Substitutions in a nanobody against a DUF1330 protein

The target was a DUF1330 domain-containing protein from Myxococcota.

Target sequence: MSRPRRPHSPLHRSDRRHVGRGGARTMTAYCLWNVRAVHDPAAMADYVAKVPPTVAQFGGEYLVVGGPLEPVEGEWRPDYPVLIRFPSMASARAWYDSPEYGALREQRLRATSGDAVFMDSSGVTEHLAPRPDAPSGRAH

Starting nanobody, numbered sequentially along the chain: EVQLVESGGGLVQAGESLRLSCAASGSVSNINFMGWYRQPPGKQREGVAAIDKFNLRLYAESVKGRFAISKANAKNTVYLQMNSLRPEDTAVYYCKVDRGDDDYWGQGTQVTVSS

Predicted starting complex, target first:
Amino acid sequence: MSRPRRPHSPLHRSDRRHVGRGGARTMTAYCLWNVRAVHDPAAMADYVAKVPPTVAQFGGEYLVVGGPLEPVEGEWRPDYPVLIRFPSMASARAWYDSPEYGALREQRLRATSGDAVFMDSSGVTEHLAPRPDAPSGRAH
Amino acid sequence: EVQLVESGGGLVQAGESLRLSCAASGSVSNINFMGWYRQPPGKQREGVAAIDKFNLRLYAESVKGRFAISKANAKNTVYLQMNSLRPEDTAVYYCKVDRGDDDYWGQGTQVTVSS
Repeated sequence: MSRPRRPHSPLHRSDRRHVGRGGARTMTAYCLWNVRAVHDPAAMADYVAKVPPTVAQFGGEYLVVGGPLEPVEGEWRPDYPVLIRFPSMASARAWYDSPEYGALREQRLRATSGDAVFMDSSGVTEHLAPRPDAPSGRAH
Repeated sequence: EVQLVESGGGLVQAGESLRLSCAASGSVSNINFMGWYRQPPGKQREGVAAIDKFNLRLYAESVKGRFAISKANAKNTVYLQMNSLRPEDTAVYYCKVDRGDDDYWGQGTQVTVSS
């Protein structure tokens, strides 16, 4: 985020860099889990029952929980996909590292094999917003 | 307090099927999930299958496609249909019921699969 430029007093000093990544409220985060295998089904069921209150406490919202899946292309076939939206990357990280989630995280890691990625909405602003001054290949 | 009654174990030949049952009685409100663990000879106990109150079914990779978990809610009973049994499925099978902070375990039932 950039601020407008100003030459003097508050009107004299330019605020150049208010535009960009906003605070937590403007950078929605999406957290995706790809479960490849379940080693301990009962421990995973216990996890599934207990984790939602911790997600809600940090402002998270479940968007996808489990199958069925419709394969469209490629070979990726997760058994139990989960997608959670948080208000920000900061809130997603705070949840993930929190005492409230910590023991449950370790339980899931012992009970399953898989992948997790967190991504946020900054790419929409960085890559799709108009660039009035230059078309060059500068990446954001 | 919850009491668990397991049944259905026994001796079978490889390729055959068995159905295990576990009936929960007593204070059976608020069950989060019911499931099965097994302990093979000389090995640590391992999870086999679980079913939660929303009918999410989870299976260990070694039994996926061969075993099927189900439940009868009116009876608070969980079943494990074990098809295409192999000698490595030989174990004591334990029923587990999870009620919030409390865990309840059955006494175990022996399943022996001869080659």

Every structure and binding effect described here was computed rather than measured.

1. Next to the starting nanobody, the first incumbent, the F33->Y/L58->I variant was predicted to bind about equally well. In CDR1, either ring at position 33 lay against A42, A45 and D46 of a target helix. In CDR2, I58 kept leucine's contacts with target P41, M44 and A45 and added V38. Both substitutions largely preserved the chemistry, and neither was kept.

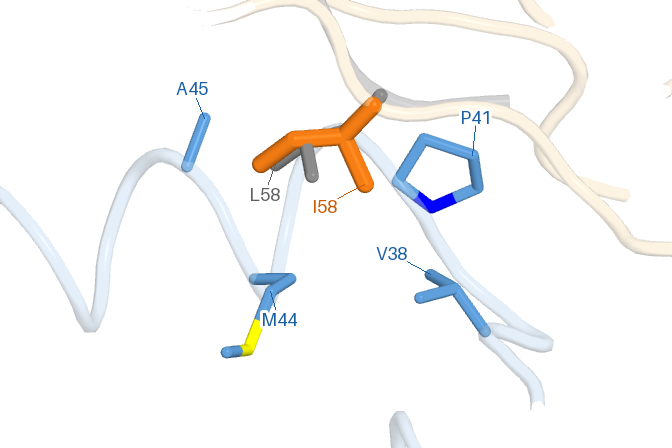
Binder L58->I beside target V38, P41, M44 and A45, with the old side chain gray, the new one orange and target residues blue. The close-ups each come from a single predicted structure, whose polar contacts are dashed; the text goes by what most predictions agree on, which may be fewer bonds.

2. The D52->S/L58->I variant probably bound worse than the incumbent, according to the prediction. D52, in CDR2, had only grazed target V48, and the variant could not be placed reliably on the target. Since I58 had been tolerated alongside Y33, serine was the likelier cause, though the contacts did not show why.

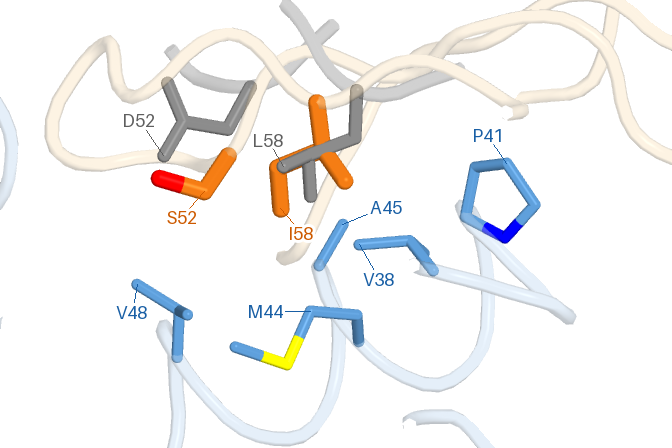
Binder D52->S/L58->I with target V38, P41, M44, A45 and V48.

3. The expectation for A50->L/L58->E was much weaker binding. Binder A50 had rested against target P41 and A42, and L58 against P41, M44 and A45. No dependable arrangement emerged for the variant. Leucine may have crowded a small space, or glutamate may have put a charge against nonpolar side chains, which cannot replace the water it would shed.

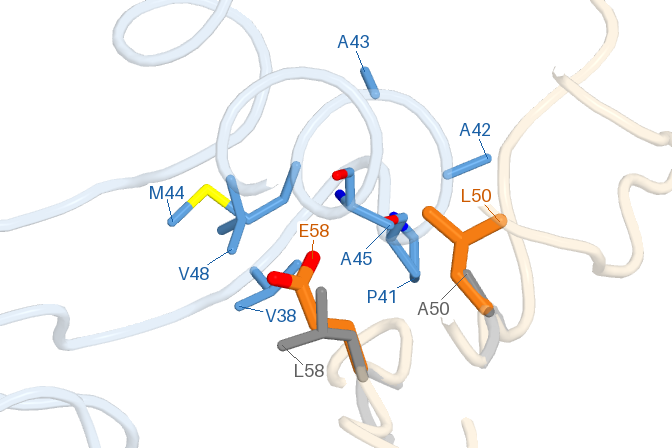
The A50->L/L58->E variant laid onto the incumbent's pose, near target P41, A42, M44 and A45.

4. Compared with the incumbent, the F33->I/D52->T variant was predicted to bind better, and it took over. Binder I33 held target A45 and D46 but gave up A42, while T52 settled against A45, where aspartate had merely brushed V48. Threonine offers a methyl group and no charge, which plausibly suited this nonpolar spot, but the pair shared the credit.

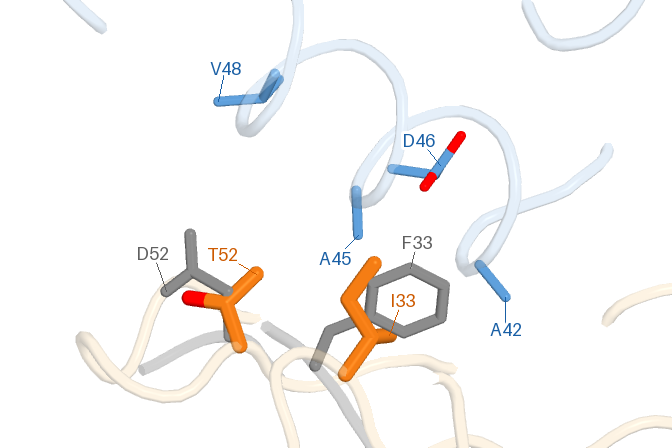
Binder F33->I/D52->T with target A42, A45, D46 and V48.

5. The L58->F/G100->W variant was expected to bind far worse than the new incumbent. Binder L58 had covered target P41, M44 and A45, and G100 in CDR3 had just reached target K50. The variant's placement was uncertain. Both substitutions added bulk, and losing glycine may also have restricted the loop, so the cause remained open.

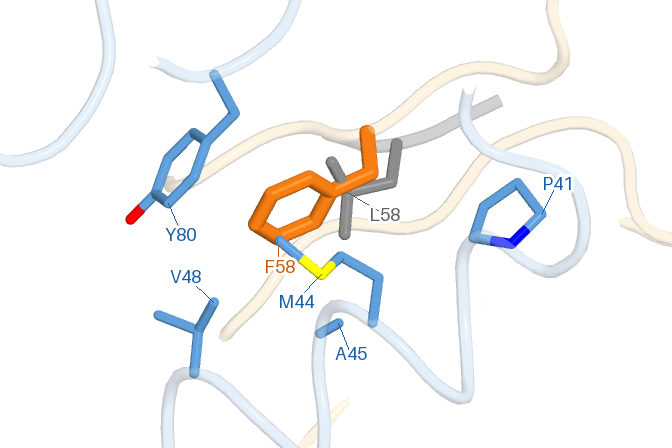
Binder L58->F with target P41, M44, A45, V48 and Y80.

6. The prediction for L58->E/K96->R was a large loss of binding, and no trustworthy pose emerged. Binder K96 had made no lasting target contact, and arginine preserved its charge. Suspicion therefore fell on E58, which for a second time brought a carboxylate to the position facing the target's nonpolar P41, M44 and A45.

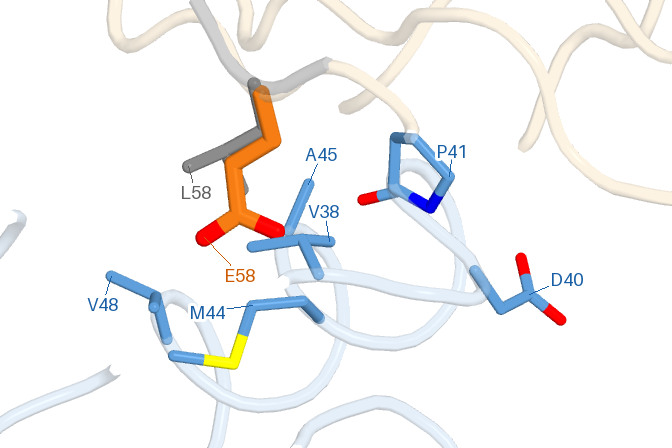
Binder L58->E, with the variant laid onto the incumbent's pose, near target D40, P41, M44 and A45.

7. Against the incumbent, the A50->M/Y59->L/G100->Q variant was computed to bind far worse. Binder A50 had sat against target P41 and A42, whereas Y59 had only skimmed V38 and P41, and G100 had skimmed K50. The new contacts could not be established. Crowding by methionine was plausible, but the other substitutions could also have contributed.

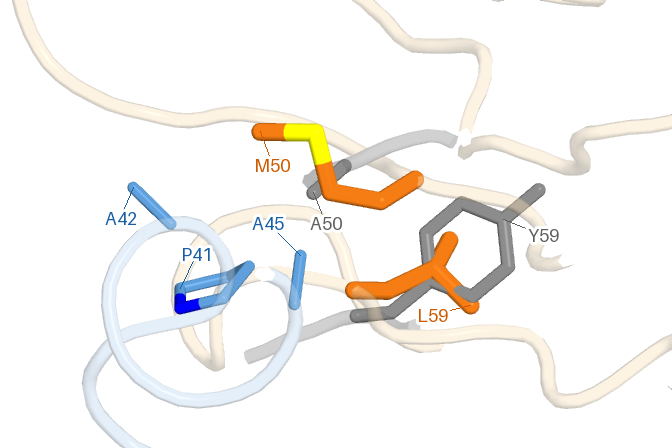
Binder A50->M/Y59->L with target P41, A42 and A45.

8. The T52->I variant bound far worse, by prediction. Binder T52 had leaned on target A45, and with isoleucine the nanobody found no convincing position. Both residues branch at the beta carbon, but isoleucine has an ethyl group in place of the hydroxyl, suggesting that small size or some polarity mattered here.

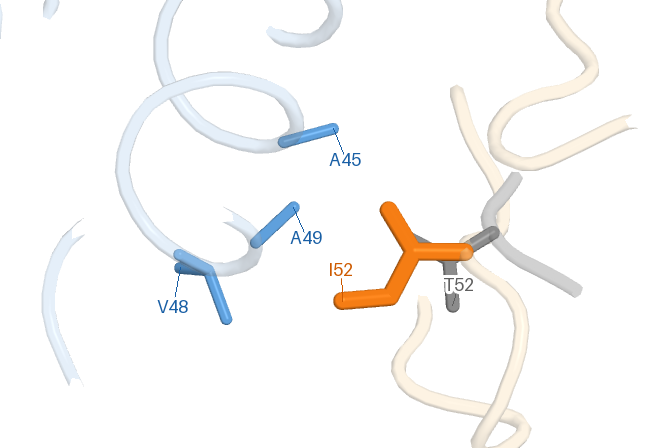
Binder T52->I with target A45, V48 and A49.

9. The computed effect of I33->F/L58->F/D103->E was stronger binding, and this variant became the incumbent. The restored F33 regained target A42. Binder F58 kept target P41, M44 and A45 and extended to V38, V48 and Y80, while position 103 still made no steady contact. Elsewhere, binder L56 gained target V65 and binder E61 gained target A37, but binder Y37 lost its hydrogen bond and packing with target D40, and binder A50 lost target A42. Broader nonpolar burial by F58 was an attractive explanation, though not isolated. Evidently F58 alone had not accounted for variant 5, which also carried W100 and I33.

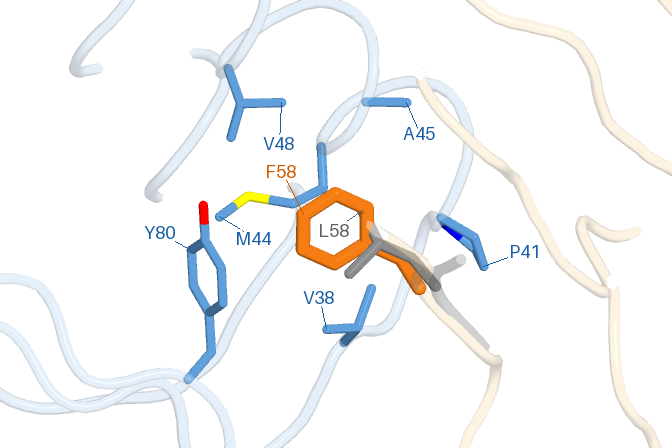
Binder L58->F with target V38, P41, M44, A45, V48 and Y80.

10. Next to this incumbent, the F58->M/Y59->F variant was predicted to bind far worse. Binder M58 retained only target P41, M44 and A45, and binder L56 lost target V48 and V65. F59 grazed target V38 and P41 just as tyrosine had. The loss most likely reflected a flexible chain covering less of the patch than a broad ring.

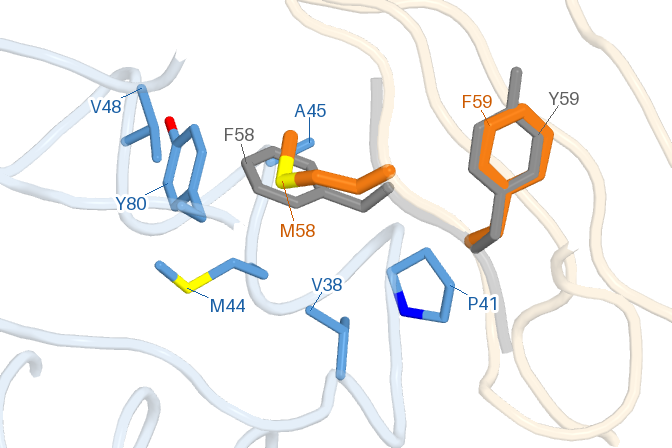
Binder F58->M/Y59->F with target V38, P41, M44, A45, V48 and Y80.

11. The F33->D variant probably bound worse, as modelled. Binder D33 still met target A45 and D46, but lost A42 and placed its negative charge near that of D46. Binder Y37 recovered its hydrogen bond to target D40 and A50 its contact with target A42, while L56 left target V48 and V65. Repulsion and the missing ring presumably outweighed the gains.

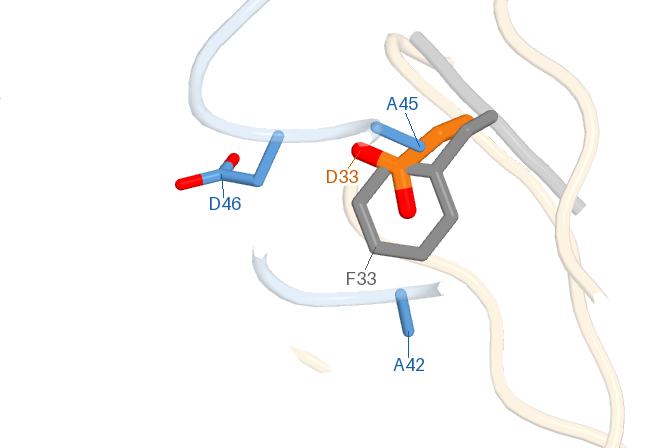
Binder F33->D with target A42, A45 and D46.

12. The expectation for A50->L/T52->I was weaker binding. The nanobody adopted a different pose, in which L50 still touched target P41 and I52 reached P41 and M44 as well as threonine's partner, A45. The larger side chains may have forced the shift, so wider contact at one position did not mean a better interface.

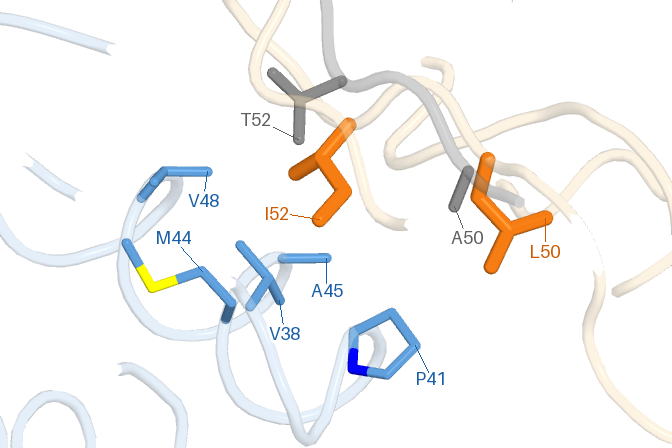
Binder A50->L/T52->I, with the old binder laid onto the new pose, near target V38, P41, M44, A45 and V48.

13. Relative to the incumbent, the F33->G/A50->S/Y59->T variant was computed to bind far worse. Binder F33 had covered target A42, A45 and D46, A50 had met target P41, and Y59 had been peripheral. No reliable complex was obtained. Removing two rings and adding a hydroxyl at 50 may have left too little nonpolar surface to seat the helix.

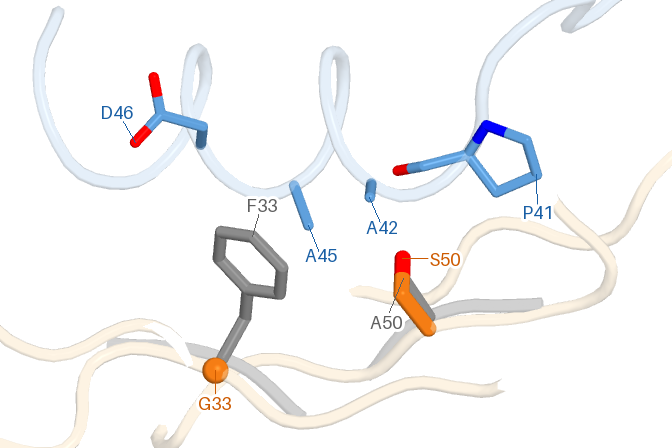
Binder F33->G/A50->S, with the variant laid onto the incumbent's pose, near target P41, A42, A45 and D46.

14. The D98->G variant was expected to bind far better, and it became the incumbent. In CDR3, D98 had sat near the like charge of target D46, whereas glycine made no steady contact. Binder Y37 regained its hydrogen bond and packing with target D40, A50 regained target A42, and L56 lost target V48 and V65. Similar shifts had accompanied the poorer variant 11, so relief of repulsion was the likelier explanation, perhaps helped by glycine's flexibility.

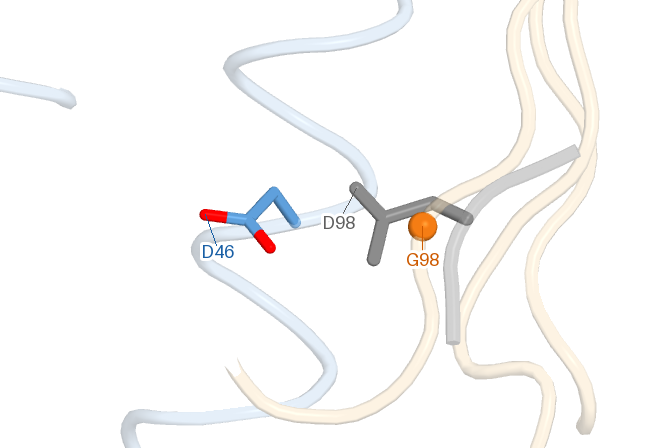
Binder D98->G with target D46.

15. The prediction for F54->A was essentially unchanged binding, and the incumbent stayed. Neither side chain at this CDR2 position engaged the target steadily, which probably explained why the ring was dispensable.

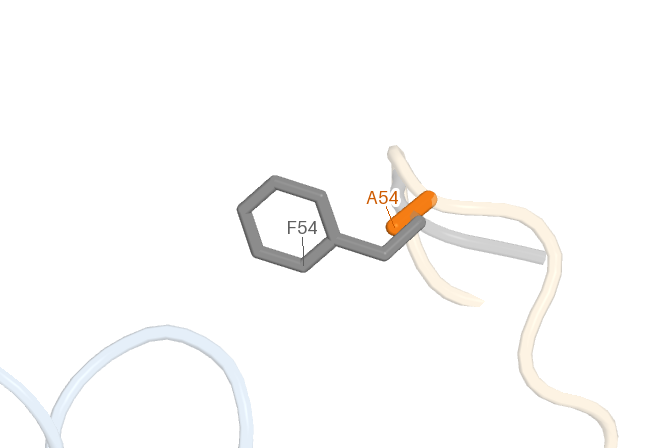
Binder F54->A, with no target residue close enough to be drawn.

The best design overall was variant 14, which carried D52->T/L58->F/D98->G/D103->E and was predicted to bind far better than the start, with a confidently modelled interface.

Final sequence: EVQLVESGGGLVQAGESLRLSCAASGSVSNINFMGWYRQPPGKQREGVAAITKFNLRFYAESVKGRFAISKANAKNTVYLQMNSLRPEDTAVYYCKVGRGDDEYWGQGTQVTVSS

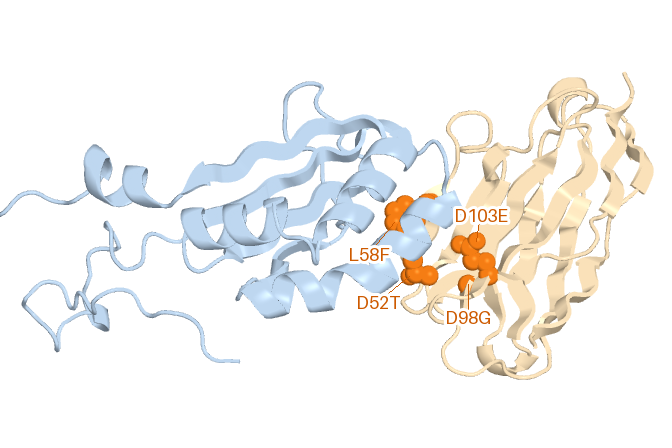
The whole final complex, with the target pale blue, the binder pale orange and side chains that differ from the start as orange spheres.

The predictions favored a binder that covered the nonpolar face of the target's P41 to K50 helix and kept negative charge away from its D46. On the binder, that meant phenylalanine at 58, spanning the helix and the target's strand residues V38 and Y80, and an aromatic ring at 33, although isoleucine there also featured in an improvement. Small residues suited 50 and 52, alanine and threonine respectively, and glycine at 98 gave the clearest isolated gain.

Around this core, binder Y37 hydrogen-bonded to target D40, and binder K64 and D101 formed salt bridges with target D79 and K50. Binder N32, L56 and E61 rested on target A49, Y80 and A37. None of these supporting positions was varied.

The predictions disfavored aspartate at binder 33 or 98 and isoleucine at 52. Less certainly, because the substitutions came in combinations, they also argued against bulk at 50, glutamate or methionine at 58, and replacing G100.